Student: A methionine in one of the target's loops lies against a helix of the binder. The target is a SecDF P1 head subdomain domain-containing protein from Leucobacter.

Target: MIALGASGCAPSGSGDDSGKPLTAEVVFAAVESIGPGACADDAADMFDAPGSTSTTPQCVRIDPEMRFSTSGGRAALVAASEDADPTPKLIELRLESEDAAQLGDLTGKLVGRAAPQNQMAIIVDGEVRSMPAVMSELSDEVVNISGDRLQELYDRLTG

Starting minibinder: NNYTKEEILELAKKYPEAFAKFLGKKGYLVPPPENMYEGEIKFLVDRFTEEELEELYKVLKKEAQ

Predicted structure:
């Protein structure tokens, strides 16, 4: 029982750098409109979003024809050095090839639209956690998410 | 090199839409350009390789012309 045959058997090293497996479903969906305050009804295409540091929650309507979801992949949280105030962070999200292709198709449809319809809602646990602007079609399996409250999002993704 | 990182940071602050488009091409999902703050811009620029910084500089200089 010798075979390290193992040129393909890297132990844990690469996994540590690629983050932790997702433990939650993530929905990516085109933003159709954003209104002030919590959603008044239980429509399937409307989701609550906390404001950033601002005053009131928002209600986000998505386009139900422009969405997909996944629970596959991995996420890592990357933070700036200790001297930053506040400390900027980003999430490196590593998607499986089929999910990356779906994200590419979705982002390709959003690029060039006027705000807020150039934004993509990232929904976890039934709430919008981020609504980044899509400035280009994404074509890689690694997606970098920047913005506010990324520690909270990371915790829900990998919790 | 005919630029410094400080020059790139100043150009990115001056032309935030061009910077955001560059970030998008590199696989970033970013806040709307008007919501990016200086510390975040520096953090993102600090992650780029020398090749990416050269590419970014060319894009931003073209915007300045």
């Amino acid at each position: 029982m010798i075979a390290l045959g193992a040129s393909g058997c890297a132990p844990s090293g690469s996994g540590d750098d690629s983050g932790k497996p997702l433990t939650a479903e993530v929905v990516f969906a085109a933003v159709e409109s954003i209104g002030p305050g919590a959603c008044a009804d239980d429509a399937a295409d409307m989701f609550d979003a906390p404001g950033s540091t601002s005053t009131t929650p928002q209600c986000v309507r998505i386009d139900p024809e422009m969405r997909f979801s996944t629970s596959g992949g991995r996420a890592a949280l990357v933070a700036a050095s200790e001297d930053a105030d506040p400390t900027p962070k980003l999430i490196e999200l590593r998607l499986e090839s089929e999910d990356a292709a779906q994200l590419g198709d979705l982002t390709g449809k959003l690029v060039g639209r006027a705000a807020p319809q150039n934004q993509m809602a990232i929904i976890v646990d039934g709430e919008v956690r981020s609504m980044p602007a899509v400035m280009s079609e994404l074509s890689d399996e690694v997606v970098n998410i920047s913005g506010d409250r990324l520690q909270e999002l990371y915790d829900r993704l990998t919790g | 090199n005919n630029y410094t990182k400080e020059e790139i940071l100043e150009l990115a602050k001056k032309y935030p839409e061009a910077f955001a488009k560059f970030l998008g091409k590199k696989g970033y999902l970013v806040p709307p350009p008007e919501n990016m703050y200086e510390g975040e811009i520096k953090f993102l620029v600090d992650r780029f390789t020398e090749e990416e910084l050269e590419e970014l500089y060319k894009v931003l200089k073209k915007e300045a012309q």

What surrounds that methionine?

Tutor: That is Met135, touched by the binder's Ala20 in helix 2. Nearby, a binder loop pairs its backbone with the target's strand at Asn144 and Ser146, while helix 3 lies over the target's Pro88 and Leu90. Every structure and effect here is a prediction, with no measured binding behind it.

Student: In the first round, is Gly24Phe/Phe43Val predicted to outperform the starting design?

Tutor: No, it underperforms by a wide margin. In helix 2, Phe24 adds contact from the target's Ala133 to Leu138. In helix 3, the smaller Val43 loses the target's Val78, Ala79 and Lys89, and the binder's loop also loses a backbone hydrogen bond to Ala133. Either swap could be responsible.

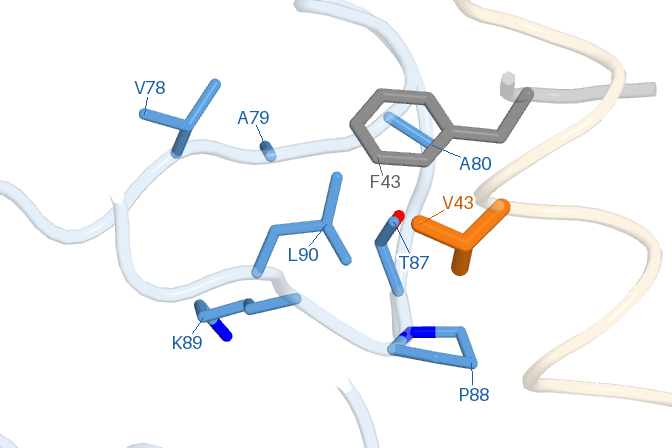
Phe43Val near Val78, Ala79 and Leu90, with the old side chain gray, the new one orange and target residues blue. In every panel, a dashed line is a polar contact in that particular model; the text counts only contacts that most of the models share.

Student: Is Gly39Glu tolerated without loss of predicted affinity?

Tutor: Yes, it stays about the same. This helix 3 position goes from grazing the target's Pro88 to grazing Lys89, with no salt bridge. A few contacts elsewhere fade, and the starting design remains the current lead.

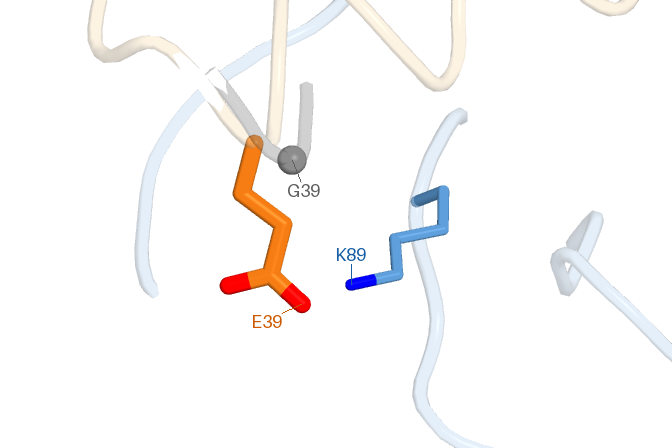
Gly39Glu beside the target's Lys89.

Student: Does Val30Thr/Tyr37Ser leave predicted binding unchanged?

Tutor: No, it goes up, and this becomes the current lead. Both swaps are in the binder's loop. Thr30 keeps valine's backbone hydrogen bond to the target's Ala133, while Ser37 gives up tyrosine's contact with Pro86. The contacts don't explain the gain, and neither swap can take sole credit.

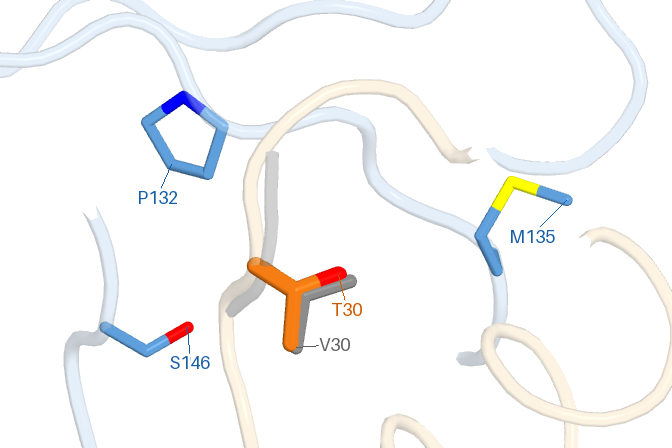
Val30Thr near the target's Pro132, Met135 and Ser146.

Student: Is Glu40Leu a neutral change in the predictions?

Tutor: No, it's beneficial, and it joins the current lead. This helix 3 glutamate hydrogen-bonded to the backbone of the target's Gly147, whereas leucine nestles against Pro88 and Gly147. The binder's Ser37 also gains a hydrogen bond to Asp148. A nonpolar side chain probably suits this spot, and removing a negative charge near Asp148 may help.

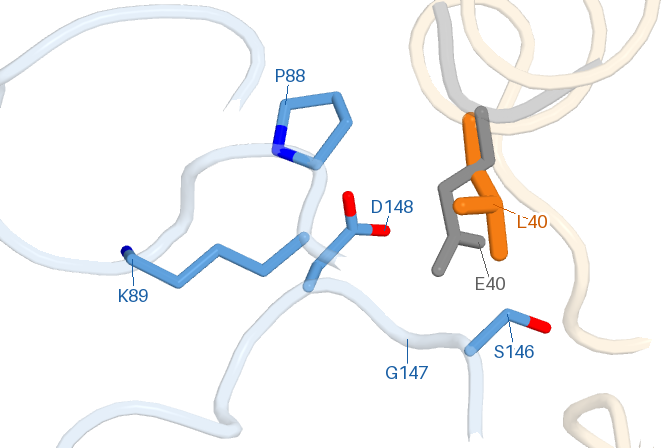
Glu40Leu among the target's Pro88, Gly147 and Asp148.

Student: Is Thr30Glu/Gly39Tyr bad news for predicted binding?

Tutor: Yes, it suffers badly. Glu30 retains the backbone bond to the target's Ala133, and Tyr39 adds contact with Pro88, so the contacts offer no explanation. A charge beside the target's nonpolar Pro132 and Met135 might be costly, but so might the tyrosine's bulk.

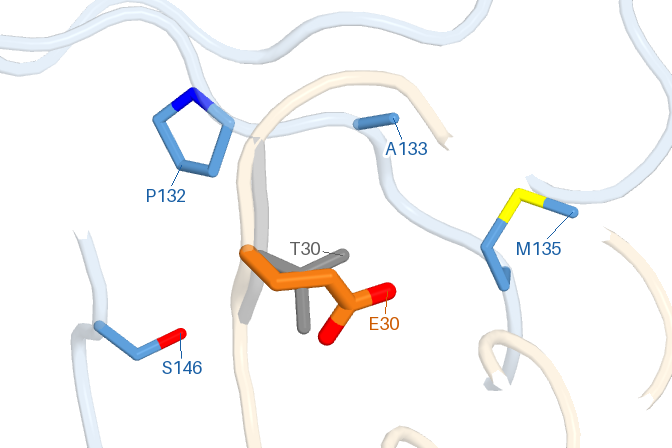
Thr30Glu near the target's Pro132, Ala133 and Met135.

Student: Is Glu17Tyr expected to outperform the current lead?

Tutor: No, they are on par, so the lead stays. Either side chain at this helix 2 position only brushes the target's Met135, leaving the ring little to work with.

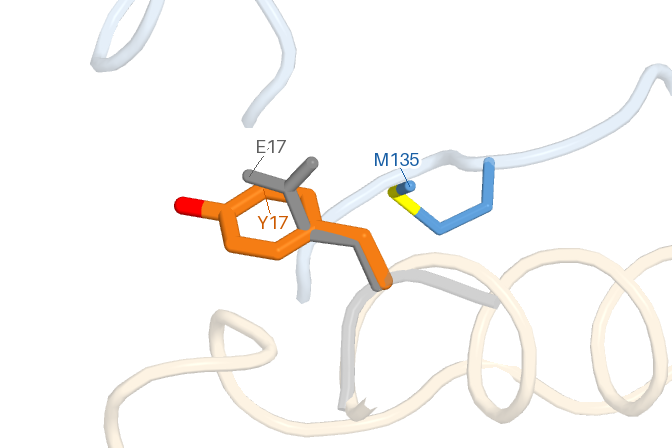
Glu17Tyr beside the target's Met135.

Student: Is Lys21Val tolerated, as far as predicted affinity goes?

Tutor: Yes, with little change. Lysine in helix 2 skimmed the target's Met135 and Ser136. Valine settles against Met135 and its backbone hydrogen-bonds to Ser136, but these additions bring no clear gain, and the swap is not kept.

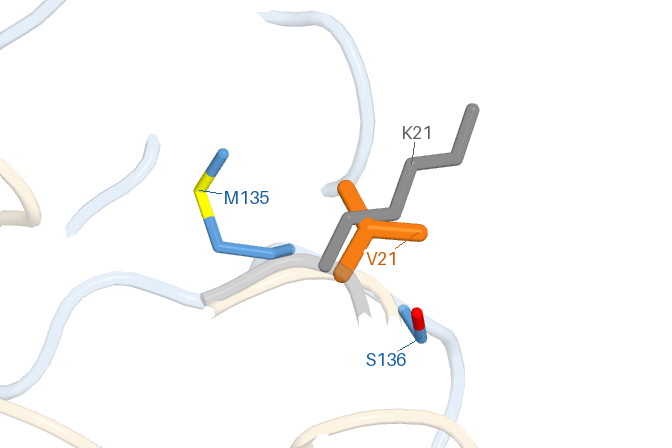
Lys21Val beside the target's Met135 and Ser136.

Student: Does Pro31His leave computed binding where it was?

Tutor: No, it drops sharply. Histidine touches the target's Gly147 as proline did, but the binder's Leu40 loses Pro88. Proline restricts backbone motion, so it may hold this loop in a shape that fits.

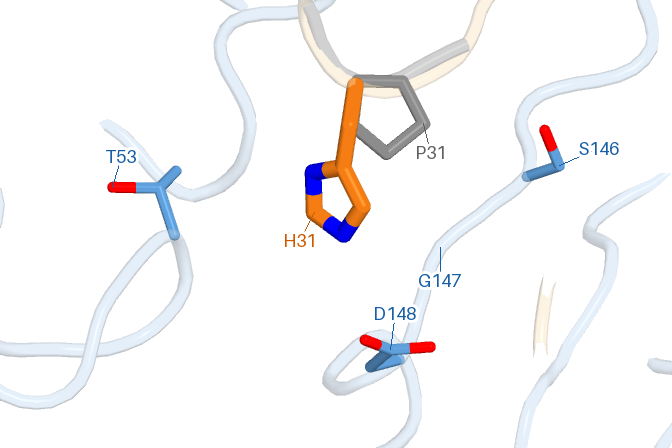
Pro31His near the target's Ser146, Gly147 and Asp148.

Student: Is Glu17Lys/Leu29Gln predicted to be neutral?

Tutor: No, it's severely detrimental. The loop's Leu29 sat among the target's Met120, Pro132, Val134, Leu138, Val143 and Ile145, with backbone bonds to Asn144 and Ser146. Now the binder docks differently, with Gln29 against the target's Ile34 and Lys17 making no lasting contact. A polar amide is a poor match for that greasy pocket, making Gln29 the likelier cause, though it is not tested alone.

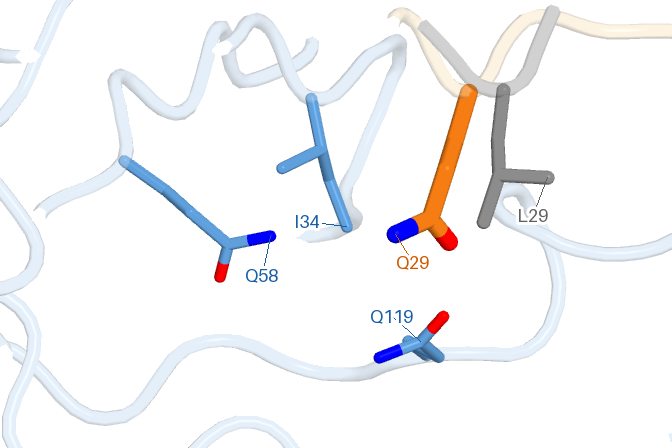
Leu29Gln with the old binder laid onto the new pose, near the target's Ile34, Gln58 and Gln119.

Student: Is Ser37Ala bad news for modelled binding?

Tutor: Yes, it suffers. Alanine lacks the hydroxyl that hydrogen-bonds to the target's Asp148 and finds no replacement contact, which suggests that this small polar link is useful.

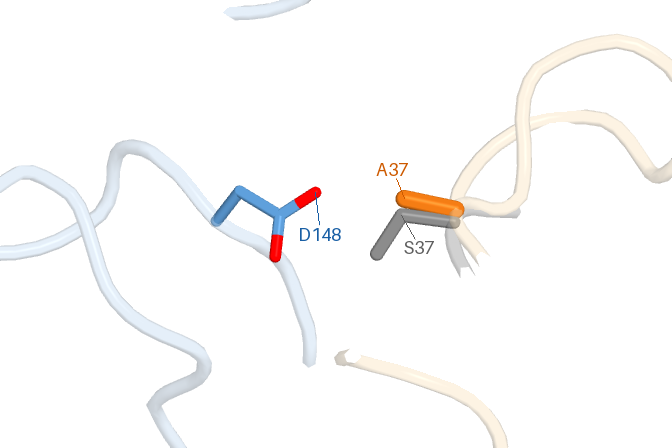
Ser37Ala beside the target's Asp148.

Student: Is Pro32Ile predicted to beat the current lead?

Tutor: No, it underperforms. Isoleucine keeps this loop position against the target's Gln119, but the binder's Leu40 and Phe43 both lose Pro88. The branched residue may alter the loop enough to shift helix 3.

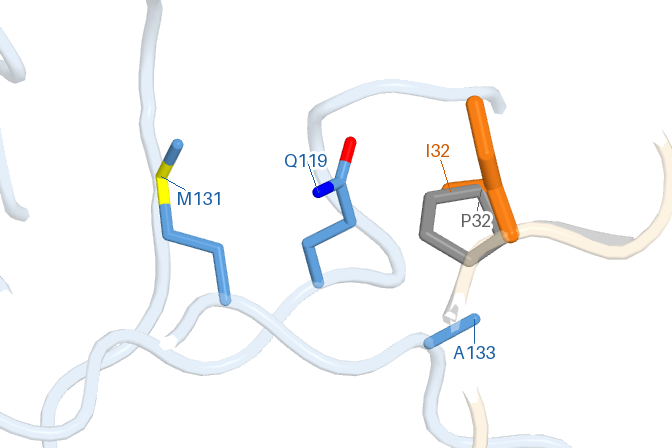
Pro32Ile near the target's Gln119, Met131 and Ala133.

Student: Is Phe43Tyr tolerated without loss of expected affinity?

Tutor: No, affinity is predicted to fall. Tyrosine keeps the target's Lys89 and Leu90 and reaches Ser81, but leaves Val78, Ala79, Ala80 and Pro88. The added hydroxyl seems to move the ring off a largely nonpolar patch that phenylalanine covers well.

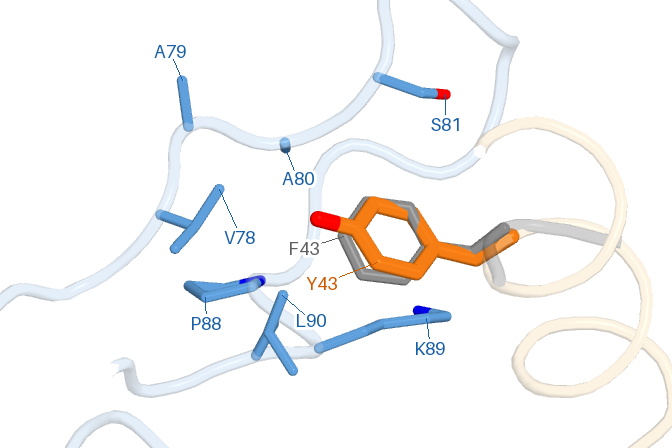
Phe43Tyr near the target's Val78, Ser81, Pro88 and Leu90.

Student: Does Leu40Arg leave predicted binding unchanged?

Tutor: No, it goes down. Arginine forms a salt bridge with the target's Asp148 and hydrogen bonds to Ser146 and Gly147. However, it gives up Pro88, and the binder's Ser37 loses its bond to Asp148. Leucine has now outdone both charges, suggesting that nonpolar contact is worth more here than polar bonds, which must compete with water.

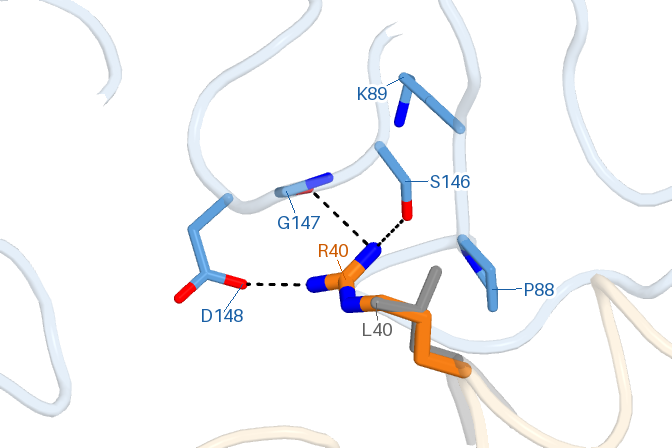
Leu40Arg among the target's Pro88, Ser146, Gly147 and Asp148.

Student: Is Pro32Leu/Gly39Arg a neutral change in the model?

Tutor: Yes, roughly neutral, and the current lead stands. Leu32 keeps the target's Gln119 and adds Ala115, while Arg39 lies against Pro88 and hydrogen-bonds to the backbone of Pro86. Proline is apparently not indispensable at 32, although one swap could be offsetting the other.

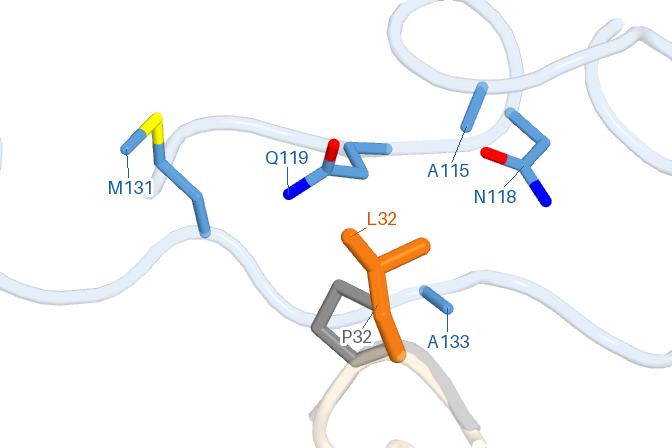
Pro32Leu near the target's Ala115 and Gln119.

Student: Is Pro31Phe bad news for predicted binding?

Tutor: Yes, it suffers greatly. Phenylalanine keeps the target's Gly147 and adds Asp148, so lost contact is not the explanation. As with histidine, the trouble may be a bulky ring or the loss of proline's rigidity.

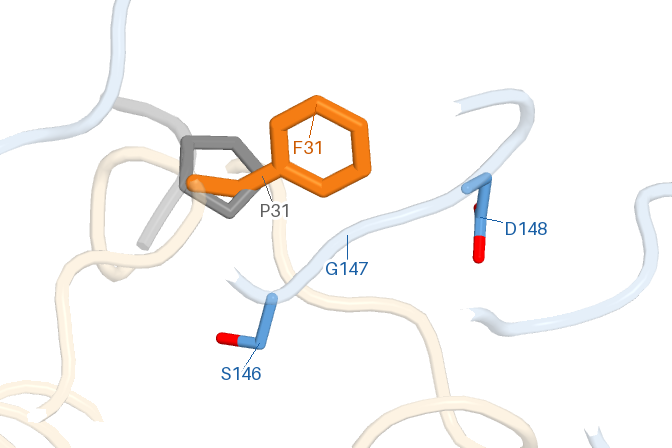
Pro31Phe beside the target's Gly147 and Asp148.

Student: Is Leu29Gly/Phe43Leu expected to outperform the current lead?

Tutor: No, it falls far short, and no reliable docking emerges. Glycine has no side chain for the pocket around the target's Met120 and Ile145, and leucine replaces the broad ring beside Leu90. Both nonpolar anchors are plausibly weakened, but their shares can't be separated.

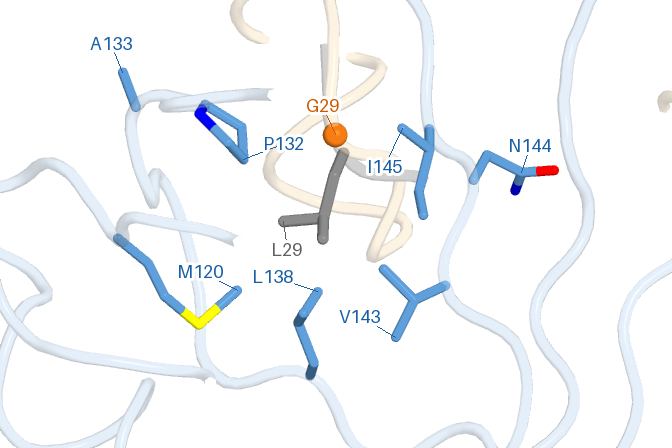
Leu29Gly at the pocket lined by the target's Met120, Pro132, Leu138 and Ile145.

Student: Is Gly27Tyr/Pro31Asn tolerated without loss of predicted affinity?

Tutor: No, the predicted loss is large, and the binder's placement is too uncertain to assign contacts. In the current lead, Gly27 pairs its backbone with the target's Asn144 and Pro31 rests against Gly147. Glycine allows unusual backbone angles and proline restricts them, so either swap could distort the loop.

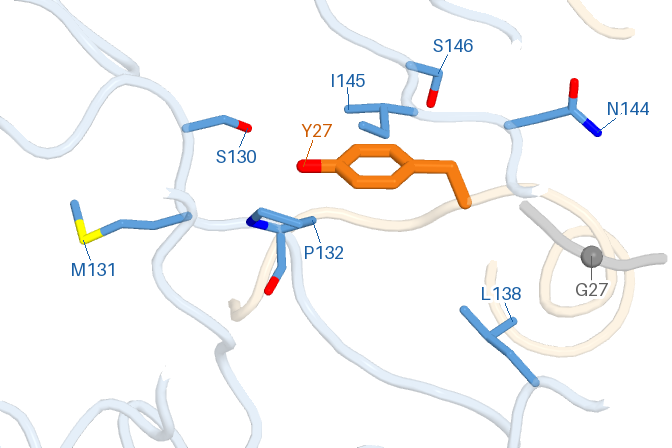
Gly27Tyr with the variant laid onto the earlier design's pose, near the target's Pro132, Leu138 and Asn144.

Student: Which design comes out best overall?

Tutor: The one carrying Val30Thr/Tyr37Ser/Glu40Leu. It is predicted to bind far better than the start, with a confidently modelled interface.

Final design: NNYTKEEILELAKKYPEAFAKFLGKKGYLTPPPENMSEGLIKFLVDRFTEEELEELYKVLKKEAQ

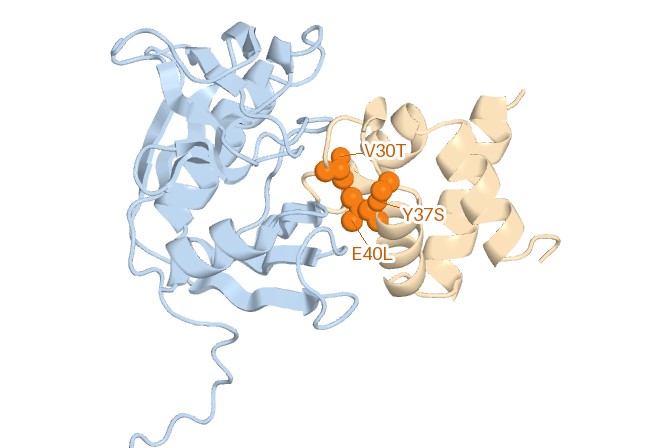
The final complex, with the target pale blue, the binder pale orange and side chains that differ from the start as orange spheres.

Student: So what does this target want from a binder?

Tutor: The predictions favor a loop that pairs its backbone with the target's Asn144, Ser146 and Ala133 and places Leu29 in the hydrophobic pocket around Met120 and Ile145. They favor keeping the compact, rigid Pro31, and probably Gly27 and Thr30, though those two change only alongside other swaps. Ser37 offers a small hydrogen-bond donor to the target's Asp148.

On helix 3, they favor nonpolar Leu40 against the target's Pro88 and Gly147, and Phe43 across the patch from Val78 to Leu90. The binder's Arg47 pairs with Glu92, but its contribution is untested. Positions 17, 21 and 39 accept some changes without clear gain.

They argue against charge at 40, an added hydroxyl at 43, aromatic rings at 31, isoleucine at 32 and, less directly, polar or tiny residues at 29. Extra contacts alone are a poor guide: the favored designs keep the loop's fit and cover the target's nonpolar patches.